Designing a minibinder against a DUF4440 domain-containing protein

The starting design was a helical minibinder of 63 residues that lay with its second and third helices against the target, a DUF4440 domain-containing protein from Actinomycetes.

The target sequence was: MTDDVAEVLQLEKRRLRALVERDMSVADRIHAADYELISPGGRTHTKDAYLADVASKRLEYLVFEPTTPIAVRESAGLIVLRYAARIRLSIGVADEVEFRAWHTDHYEKRDGEWVVVWSQATQISDPNP

The binder began as: SAERLIEILRRADPERAADFFQIFLEEGQDEFEAFSPEEKEEVRRAAREFLRRVEEVRRARRR

Structure prediction before any mutation:
Amino acid sequence: MTDDVAEVLQLEKRRLRALVERDMSVADRIHAADYELISPGGRTHTKDAYLADVASKRLEYLVFEPTTPIAVRESAGLIVLRYAARIRLSIGVADEVEFRAWHTDHYEKRDGEWVVVWSQATQISDPNP
Amino acid sequence: SAERLIEILRRADPERAADFFQIFLEEGQDEFEAFSPEEKEEVRRAAREFLRRVEEVRRARRR
Repeated sequence: MTDDVAEVLQLEKRRLRALVERDMSVADRIHAADYELISPGGRTHTKDAYLADVASKRLEYLVFEPTTPIAVRESAGLIVLRYAARIRLSIGVADEVEFRAWHTDHYEKRDGEWVVVWSQATQISDPNP
Repeated sequence: SAERLIEILRRADPERAADFFQIFLEEGQDEFEAFSPEEKEEVRRAAREFLRRVEEVRRARRR
């Protein structure tokens, strides 16, 4: 494991904690200005829209927790993470919705610092009866 | 409309909850924001009932 990979793995843990705890200064530093999230429904969300929803509790993460090891792909200036997560959240229409999703998170090194530039979530279906 | 979302939630299969969460996390939330306070509460009640059924299924699977 390179020093860069170790740093990015720690940043991802801090990123998820910041989202759950609504530490918006930490979230702002880790997310690139041009960050985008592709959510399970296929919509894209800009950094500003996404973090505003978290800050206001329009989207409130109660749990956001990897349940698998974090897979890593590394090239110069790019680190990609992949893991499955358990997510519990509240939104206006429903409280305490829980689901699992695969996450892919792309980090780039910009001005000597690693920042997340893309996240994509693919929702995991419930098991067959 | 609020009645449409309520009907979707009442008919939803709790064994396939993931399909309905995609709808609610994205399109249902946008529609919900425009409802009156009374309509919002009706939709929330239906959502709570659906989530109760989902939890029952999930608990049964863990046993």

Helix 2 supplied most of the interface. Its Phe21 and Leu25 rested on a hydrophobic patch formed by target Leu89, Ile91, Val97 and Phe99. Binder Glu26 hydrogen-bonded to target Ser39, while binder Asp30 formed salt bridges with target Arg43 and Arg58. Helix 3 reached the target's loops around Gly92 and Asp126.

Every structure here, and every rise or fall in binding, was computed rather than measured. Each candidate was made by mutating the best binder so far, the parent, and was compared with it.

The first candidate changed arginine 16 to lysine and phenylalanine 21 to isoleucine, and computed binding went down. Position 16 made no lasting contact either way. Ile21 reached more of the hydrophobic patch, but the binder shifted, its Leu25 leaving target Phe99 and its Glu26 losing a hydrogen bond to the backbone of target Gly41. The branched side chain may have seated the helix less well.

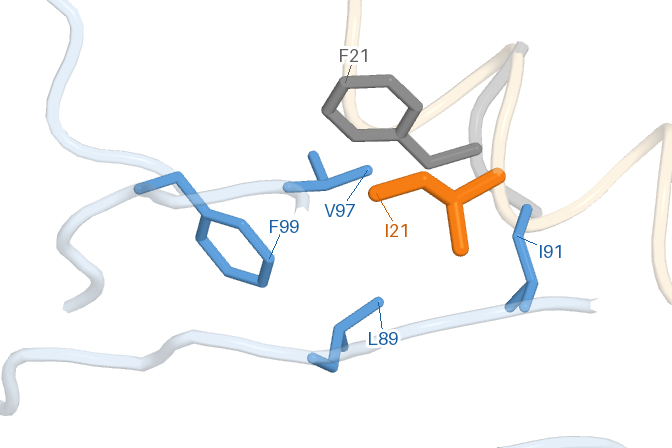
Phenylalanine 21 to isoleucine beside target Leu89, Ile91, Val97 and Phe99, with the old side chain gray, the new one orange and target residues blue. Only one of the repeated predictions is pictured each time, with dashes for its possible hydrogen bonds; the text follows the consensus of the predictions, so the two can differ.

Next came alanine 18 to glycine, glutamate 27 to leucine and phenylalanine 32 to isoleucine, giving a far poorer predicted binder. It could not be placed reliably, so there were no new contacts to read. In the parent, Ala18 had touched target Gln123 and Ser125, and Phe32 had covered target Gly92 and Val93; shrinking both may have loosened the helix at each end.

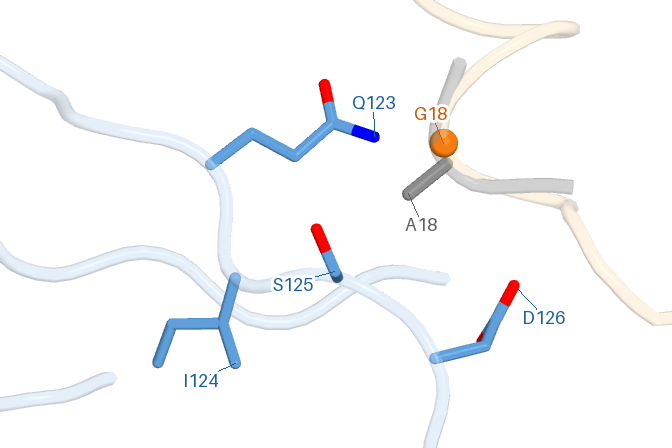
Alanine 18 to glycine, overlaid on the parent's pose near target Gln123 and Ser125.

With alanine 17 to isoleucine, glutamate 26 to glutamine and arginine 44 to methionine, computed binding fell sharply. No dependable arrangement emerged. Glutamine removed a negative charge beside target Arg43, and methionine could not reproduce the hydrogen bond from binder Arg44 to the backbone of target Gly92. Either loss could have mattered.

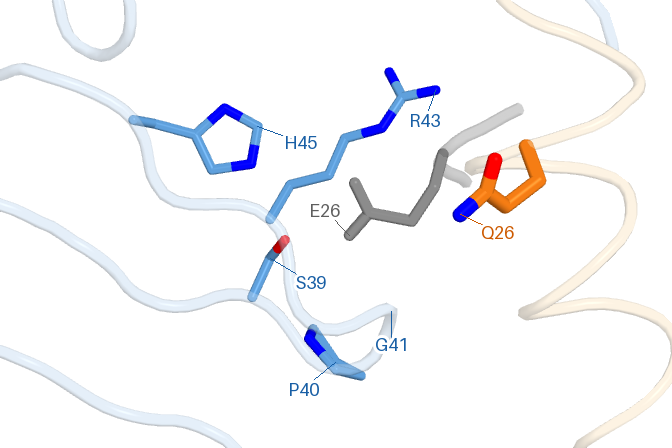
Glutamate 26 to glutamine, overlaid on the parent's pose near target Ser39, Gly41 and Arg43.

Combining glutamate 15 to methionine, phenylalanine 21 to arginine and glutamate 26 to tyrosine also sent computed binding far down, leaving the binder's position uncertain. A charged arginine probably suited target Val97 and Phe99 poorly, and tyrosine put a bulky ring where a carboxylate had accepted hydrogen bonds.

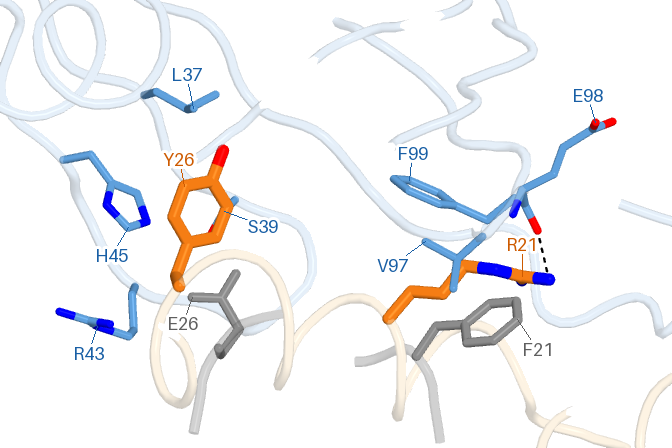
Glutamate 26 to tyrosine and phenylalanine 21 to arginine, with target Ser39, Arg43, Val97 and Phe99.

A candidate carrying proline 14 to alanine, phenylalanine 21 to isoleucine, leucine 25 to threonine and glutamate 26 to lysine was a much poorer predicted binder. It found no convincing fit. Plausibly, lysine was repelled by target Arg43, while the smaller residues at 21 and 25 offered less surface to the hydrophobic patch.

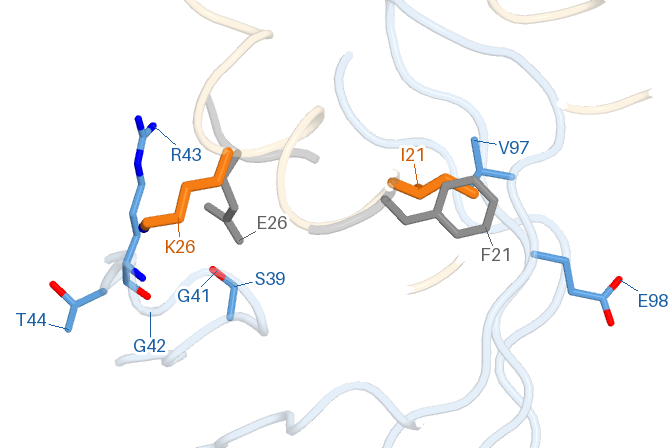
Glutamate 26 to lysine and phenylalanine 21 to isoleucine, overlaid on the parent's pose near target Ser39, Arg43 and Val97.

Glutamine 22 to serine, aspartate 30 to glutamate, phenylalanine 32 to serine and valine 43 to isoleucine together lowered computed binding greatly. The complex was too uncertain to interpret. Binder Gln22 and Val43 had only grazed the target, and position 30 kept its charge, so losing the ring over target Gly92 and Val93 was a reasonable but unproven suspect.

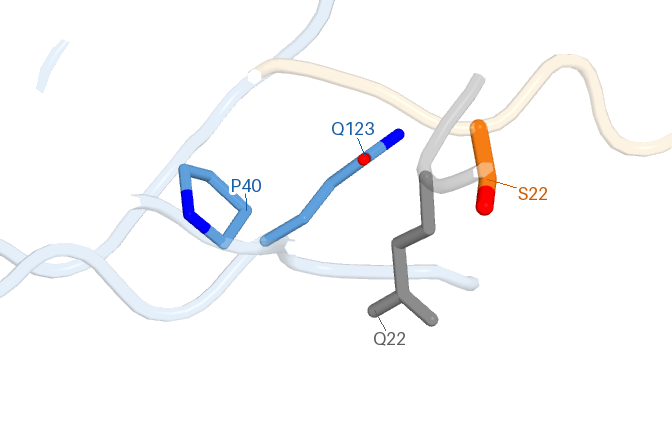
Glutamine 22 to serine, with target Pro40 and Gln123.

Leucine 25 to methionine, paired with glutamate 26 to glutamine, made a poorer predicted binder. Met25 kept target Ile91 and reached Leu59, but left Leu89 and Phe99. Gln26 hydrogen-bonded to target His45 instead of Ser39 and Gly41, and binder Asp30 lost its salt bridge to target Arg43. The new contacts apparently did not repay the old ones.

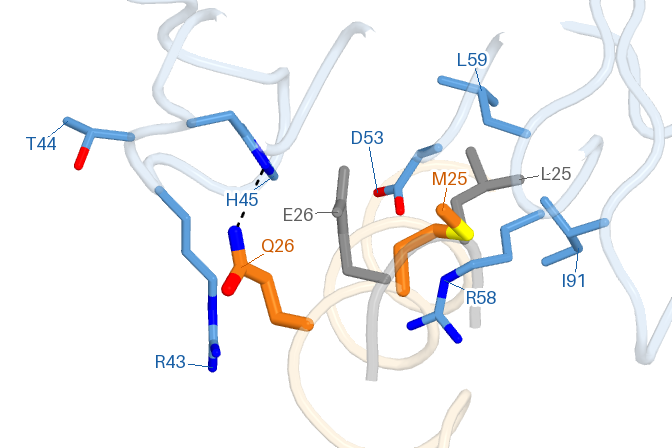
Glutamate 26 to glutamine and leucine 25 to methionine, with target Arg43, His45, Leu59 and Ile91.

After glutamate 15 to phenylalanine, aspartate 30 to leucine and arginine 61 to proline, computed binding dropped steeply, and the binder had no trustworthy placement. Leucine could not keep the salt bridges to target Arg43 and Arg58. Proline gave up the hydrogen bond to target Pro127 and may also have disturbed the end of helix 3.

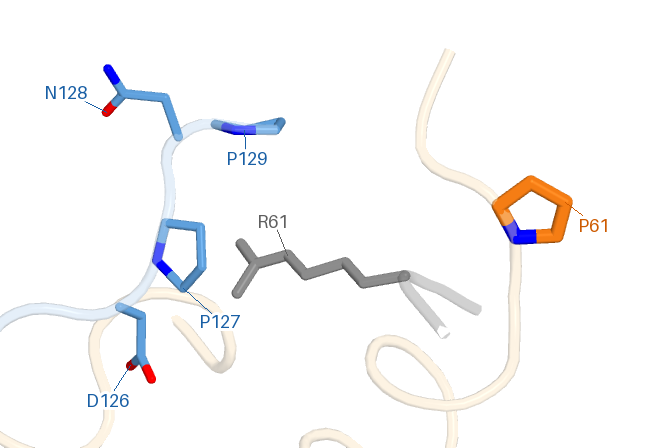
Arginine 61 to proline, overlaid on the parent's pose near target Asp126 and Pro127.

Then came aspartate 19 to alanine and glutamine 22 to methionine, and computed binding went up. Where Gln22 had only brushed the surface, Met22 settled against target Ser39, Pro40 and Leu59. Ala19 made light contact, and the binder shifted so that its Glu15 backbone hydrogen-bonded to target Gln123. A flexible, nonpolar side chain probably suited the proline and leucine, though removing the aspartate could also have helped. This candidate became the parent.

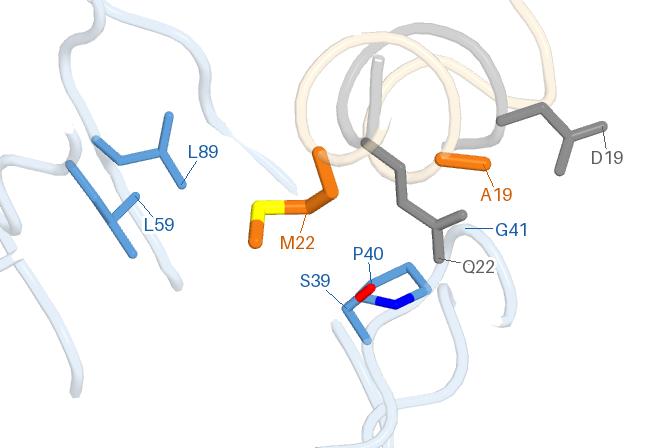
Glutamine 22 to methionine and aspartate 19 to alanine, with target Ser39, Pro40, Gly41 and Leu59.

On that background, glutamate 15 to arginine, alanine 18 to glycine, alanine 19 to glutamate and arginine 61 to alanine produced a better predicted binder. Arg15 lay against target Asp126, their backbones hydrogen-bonded, and the backbones of Gly18 and Glu19 both bonded to target Gln123. These gains seemingly outweighed the lost packing of Ala18 and the lost salt bridge from Arg61 to target Asp126. All four were carried forward, including a glycine that had earlier appeared in a losing combination.

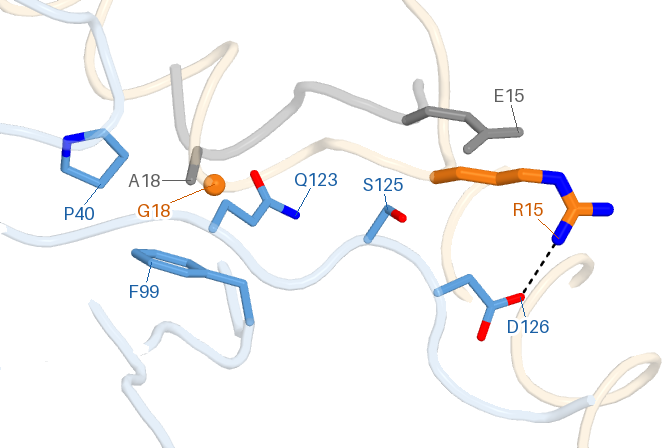
Glutamate 15 to arginine and alanine 18 to glycine, with target Pro40, Gln123 and Asp126.

Changing arginine 16 to methionine and phenylalanine 21 to valine brought computed binding down. Met16 gained contact with target Gln123 and Ser125, but its neighbour Arg15 let go of target Asp126. Valine kept target Ile91 and Val97 while losing Val93 and Ala94, presumably being too short to span the patch.

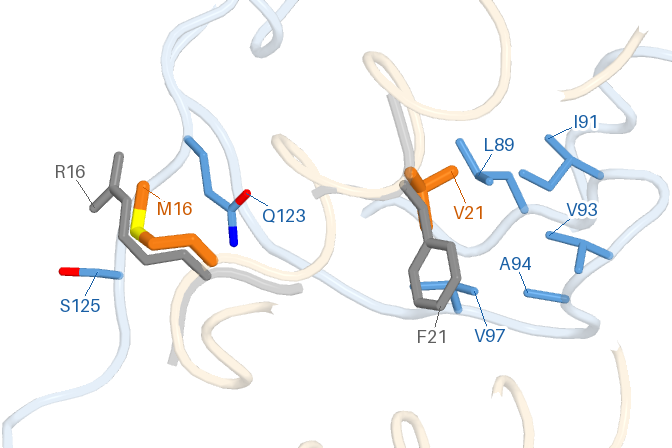
Phenylalanine 21 to valine and arginine 16 to methionine, with target Ile91, Val97, Gln123 and Ser125.

Phenylalanine 21 to tyrosine, leucine 51 to phenylalanine and alanine 61 to threonine gave a far poorer predicted binder. Tyr21 hydrogen-bonded to the backbone of target Asp95 but left Val93 and Ala94, and position 51 moved from target Val97 to Ala94. Binder Phe32 and Ala47 also lost contacts with this loop, suggesting that the added bulk had upset its fit.

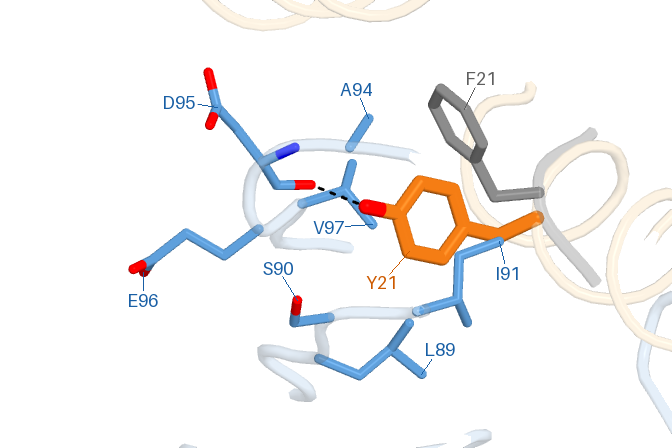
Phenylalanine 21 to tyrosine, with target Leu89, Ile91, Asp95 and Val97.

With arginine 11 to glutamate, arginine 15 to leucine, arginine 16 to glycine and phenylalanine 50 to tyrosine, computed binding went down. Positions 11 and 50 had no persistent target contact before or after. Leu15 traded the pairing with target Asp126 for contacts with Gln123 and Pro127, and glycine may have made the binder's loop too flexible.

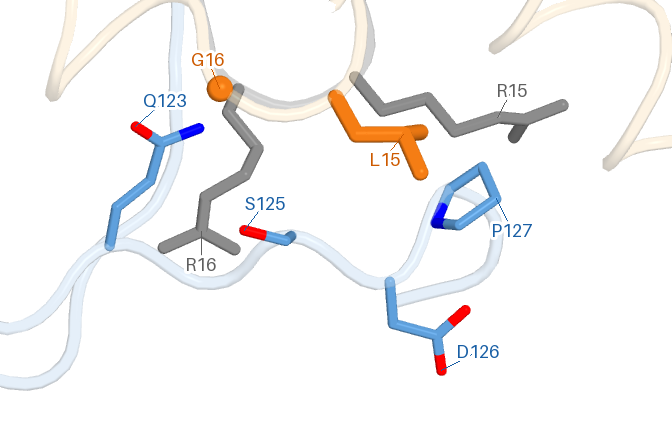
Arginine 15 to leucine and arginine 16 to glycine, with target Gln123, Asp126 and Pro127.

With alanine 17 to valine, leucine 25 to tyrosine and glycine 28 to serine, computed binding went up. Tyr25 retained leucine's packing against target Arg58, Leu59 and Ile91 and added a hydrogen bond to target Asp53. A ring with a polar tip seemed well matched to this border between hydrophobic and charged surface. Val17 only skimmed the target and Ser28 made no steady contact, though replacing glycine may have firmed up the helix. All three passed into the new parent.

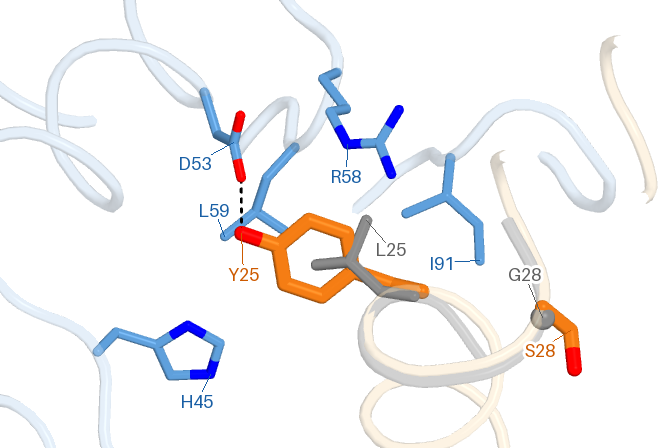
Leucine 25 to tyrosine and glycine 28 to serine, with target Asp53, Arg58, Leu59 and Ile91.

The next candidate, with arginine 15 to serine, glutamate 19 to aspartate, glutamine 29 to arginine and valine 57 to alanine, was a poorer predicted binder. Ser15 preserved the bonds made through its backbone but lost arginine's side-chain contacts with target Asp126 and Asn128. Arg29 formed a salt bridge with target Asp53, yet sat close to target Arg58, where repulsion may have offset the gain.

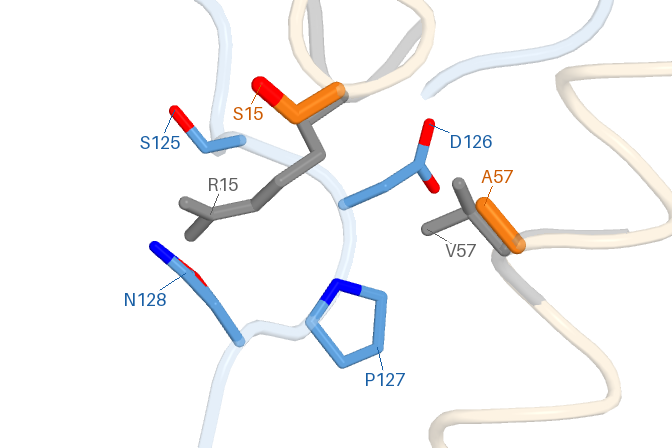
Arginine 15 to serine and valine 57 to alanine, with target Asp126, Pro127 and Asn128.

Phenylalanine 24 to methionine, tyrosine 25 to phenylalanine and glutamate 27 to phenylalanine drove computed binding far down. Met24 still touched target Val93, and Phe25 kept the same packing partners. However, the hydrogen bond to target Asp53 disappeared with the hydroxyl, as did the salt bridge from binder Glu27 to target Arg43. These polar contacts probably mattered, although their effects could not be separated.

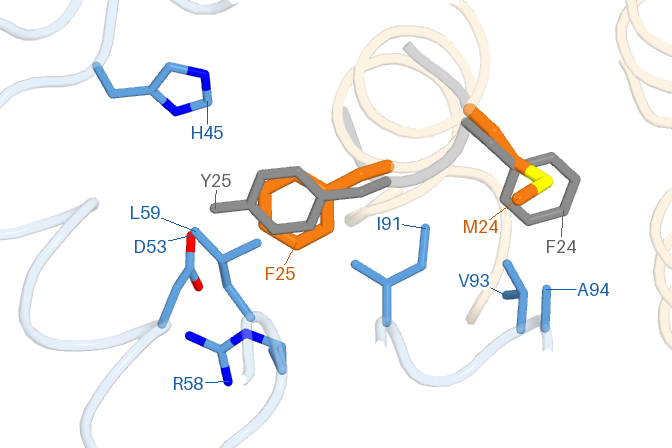
Tyrosine 25 to phenylalanine and phenylalanine 24 to methionine, with target Asp53, Arg58, Ile91 and Val93.

Mutating glutamate 26 to threonine, phenylalanine 32 to methionine and leucine 51 to tyrosine yielded a much poorer predicted binder. The shorter Thr26 touched target His45 but lost glutamate's hydrogen bonds to it and to Ser39. Met32 no longer covered target Gly92. A new hydrogen bond from Tyr51 to the backbone of target Glu98 evidently did not compensate.

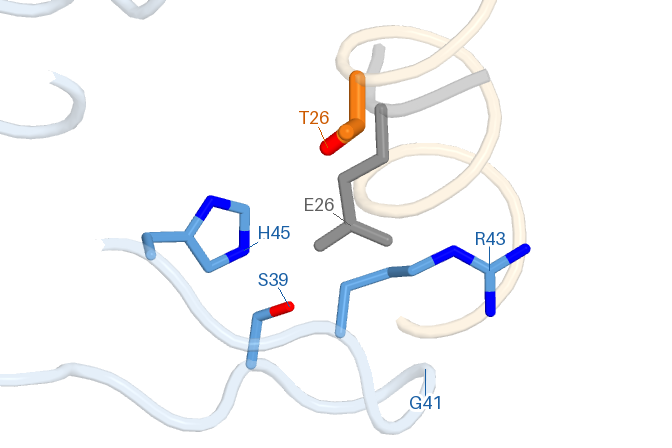
Glutamate 26 to threonine, with target Ser39, Arg43 and His45.

Following phenylalanine 21 to lysine, glutamate 27 to serine, valine 43 to arginine and leucine 51 to phenylalanine, computed binding fell a long way. No reliable complex was obtained. Judging from the parent, positive charges now faced the hydrophobic surface around target Val93, where burying them would be costly, and target Arg43 had lost its acidic partner.

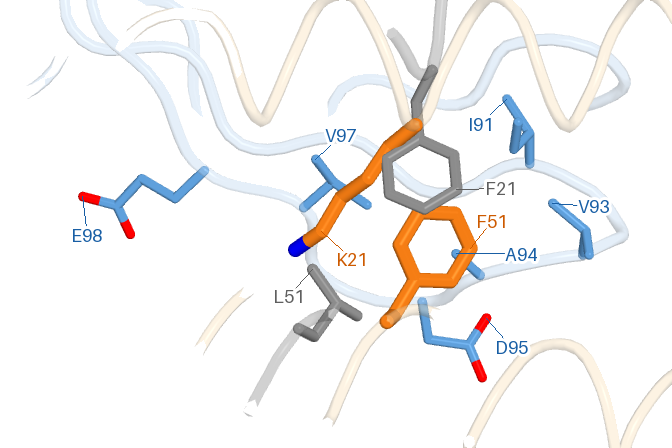
Phenylalanine 21 to lysine and leucine 51 to phenylalanine, overlaid on the parent's pose near target Ile91, Val93 and Val97.

The best design overall was therefore the candidate that introduced Val17, Tyr25 and Ser28, having inherited Arg15, Gly18, Glu19, Met22 and Ala61. It was a far better predicted binder than the start, with a confidently modelled interface.

Its sequence was: SAERLIEILRRADPRRVGEFFMIFYEESQDEFEAFSPEEKEEVRRAAREFLRRVEEVRRAARR

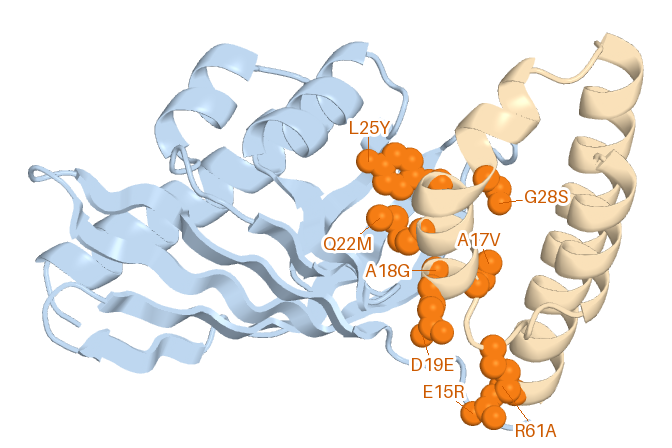
The whole final complex, with the target pale blue, the binder pale orange and side chains that differ from the start as orange spheres.

What did this target want from a binder? Because mutations always came in groups, the preferences at single positions remained inferences. The predictions favored a hydrophobic centre, with binder Phe21 across target Ile91, Val93, Ala94 and Val97, supported by binder Phe32 and Leu51. Nearby they favored methionine at 22 against target Pro40, and tyrosine at 25, packing with its ring while its hydroxyl reached target Asp53.

Beside that centre, they favored acidic binder residues: Glu26 for target Ser39 and His45, Glu27 for target Arg43, and Asp30 for target Arg58. At the start of helix 2, they favored the backbones of Gly18 and Glu19 meeting target Gln123, with a long, polar Arg15 extending to target Asp126 and Asn128.

The predictions argued against charges facing the hydrophobic patch, smaller or more polar replacements for binder Phe21 and Phe32, aromatic bulk at binder position 51, and removal of the acids at 26, 27 and 30. Candidates that gave up these features were poorer predicted binders even when they gained a new hydrogen bond.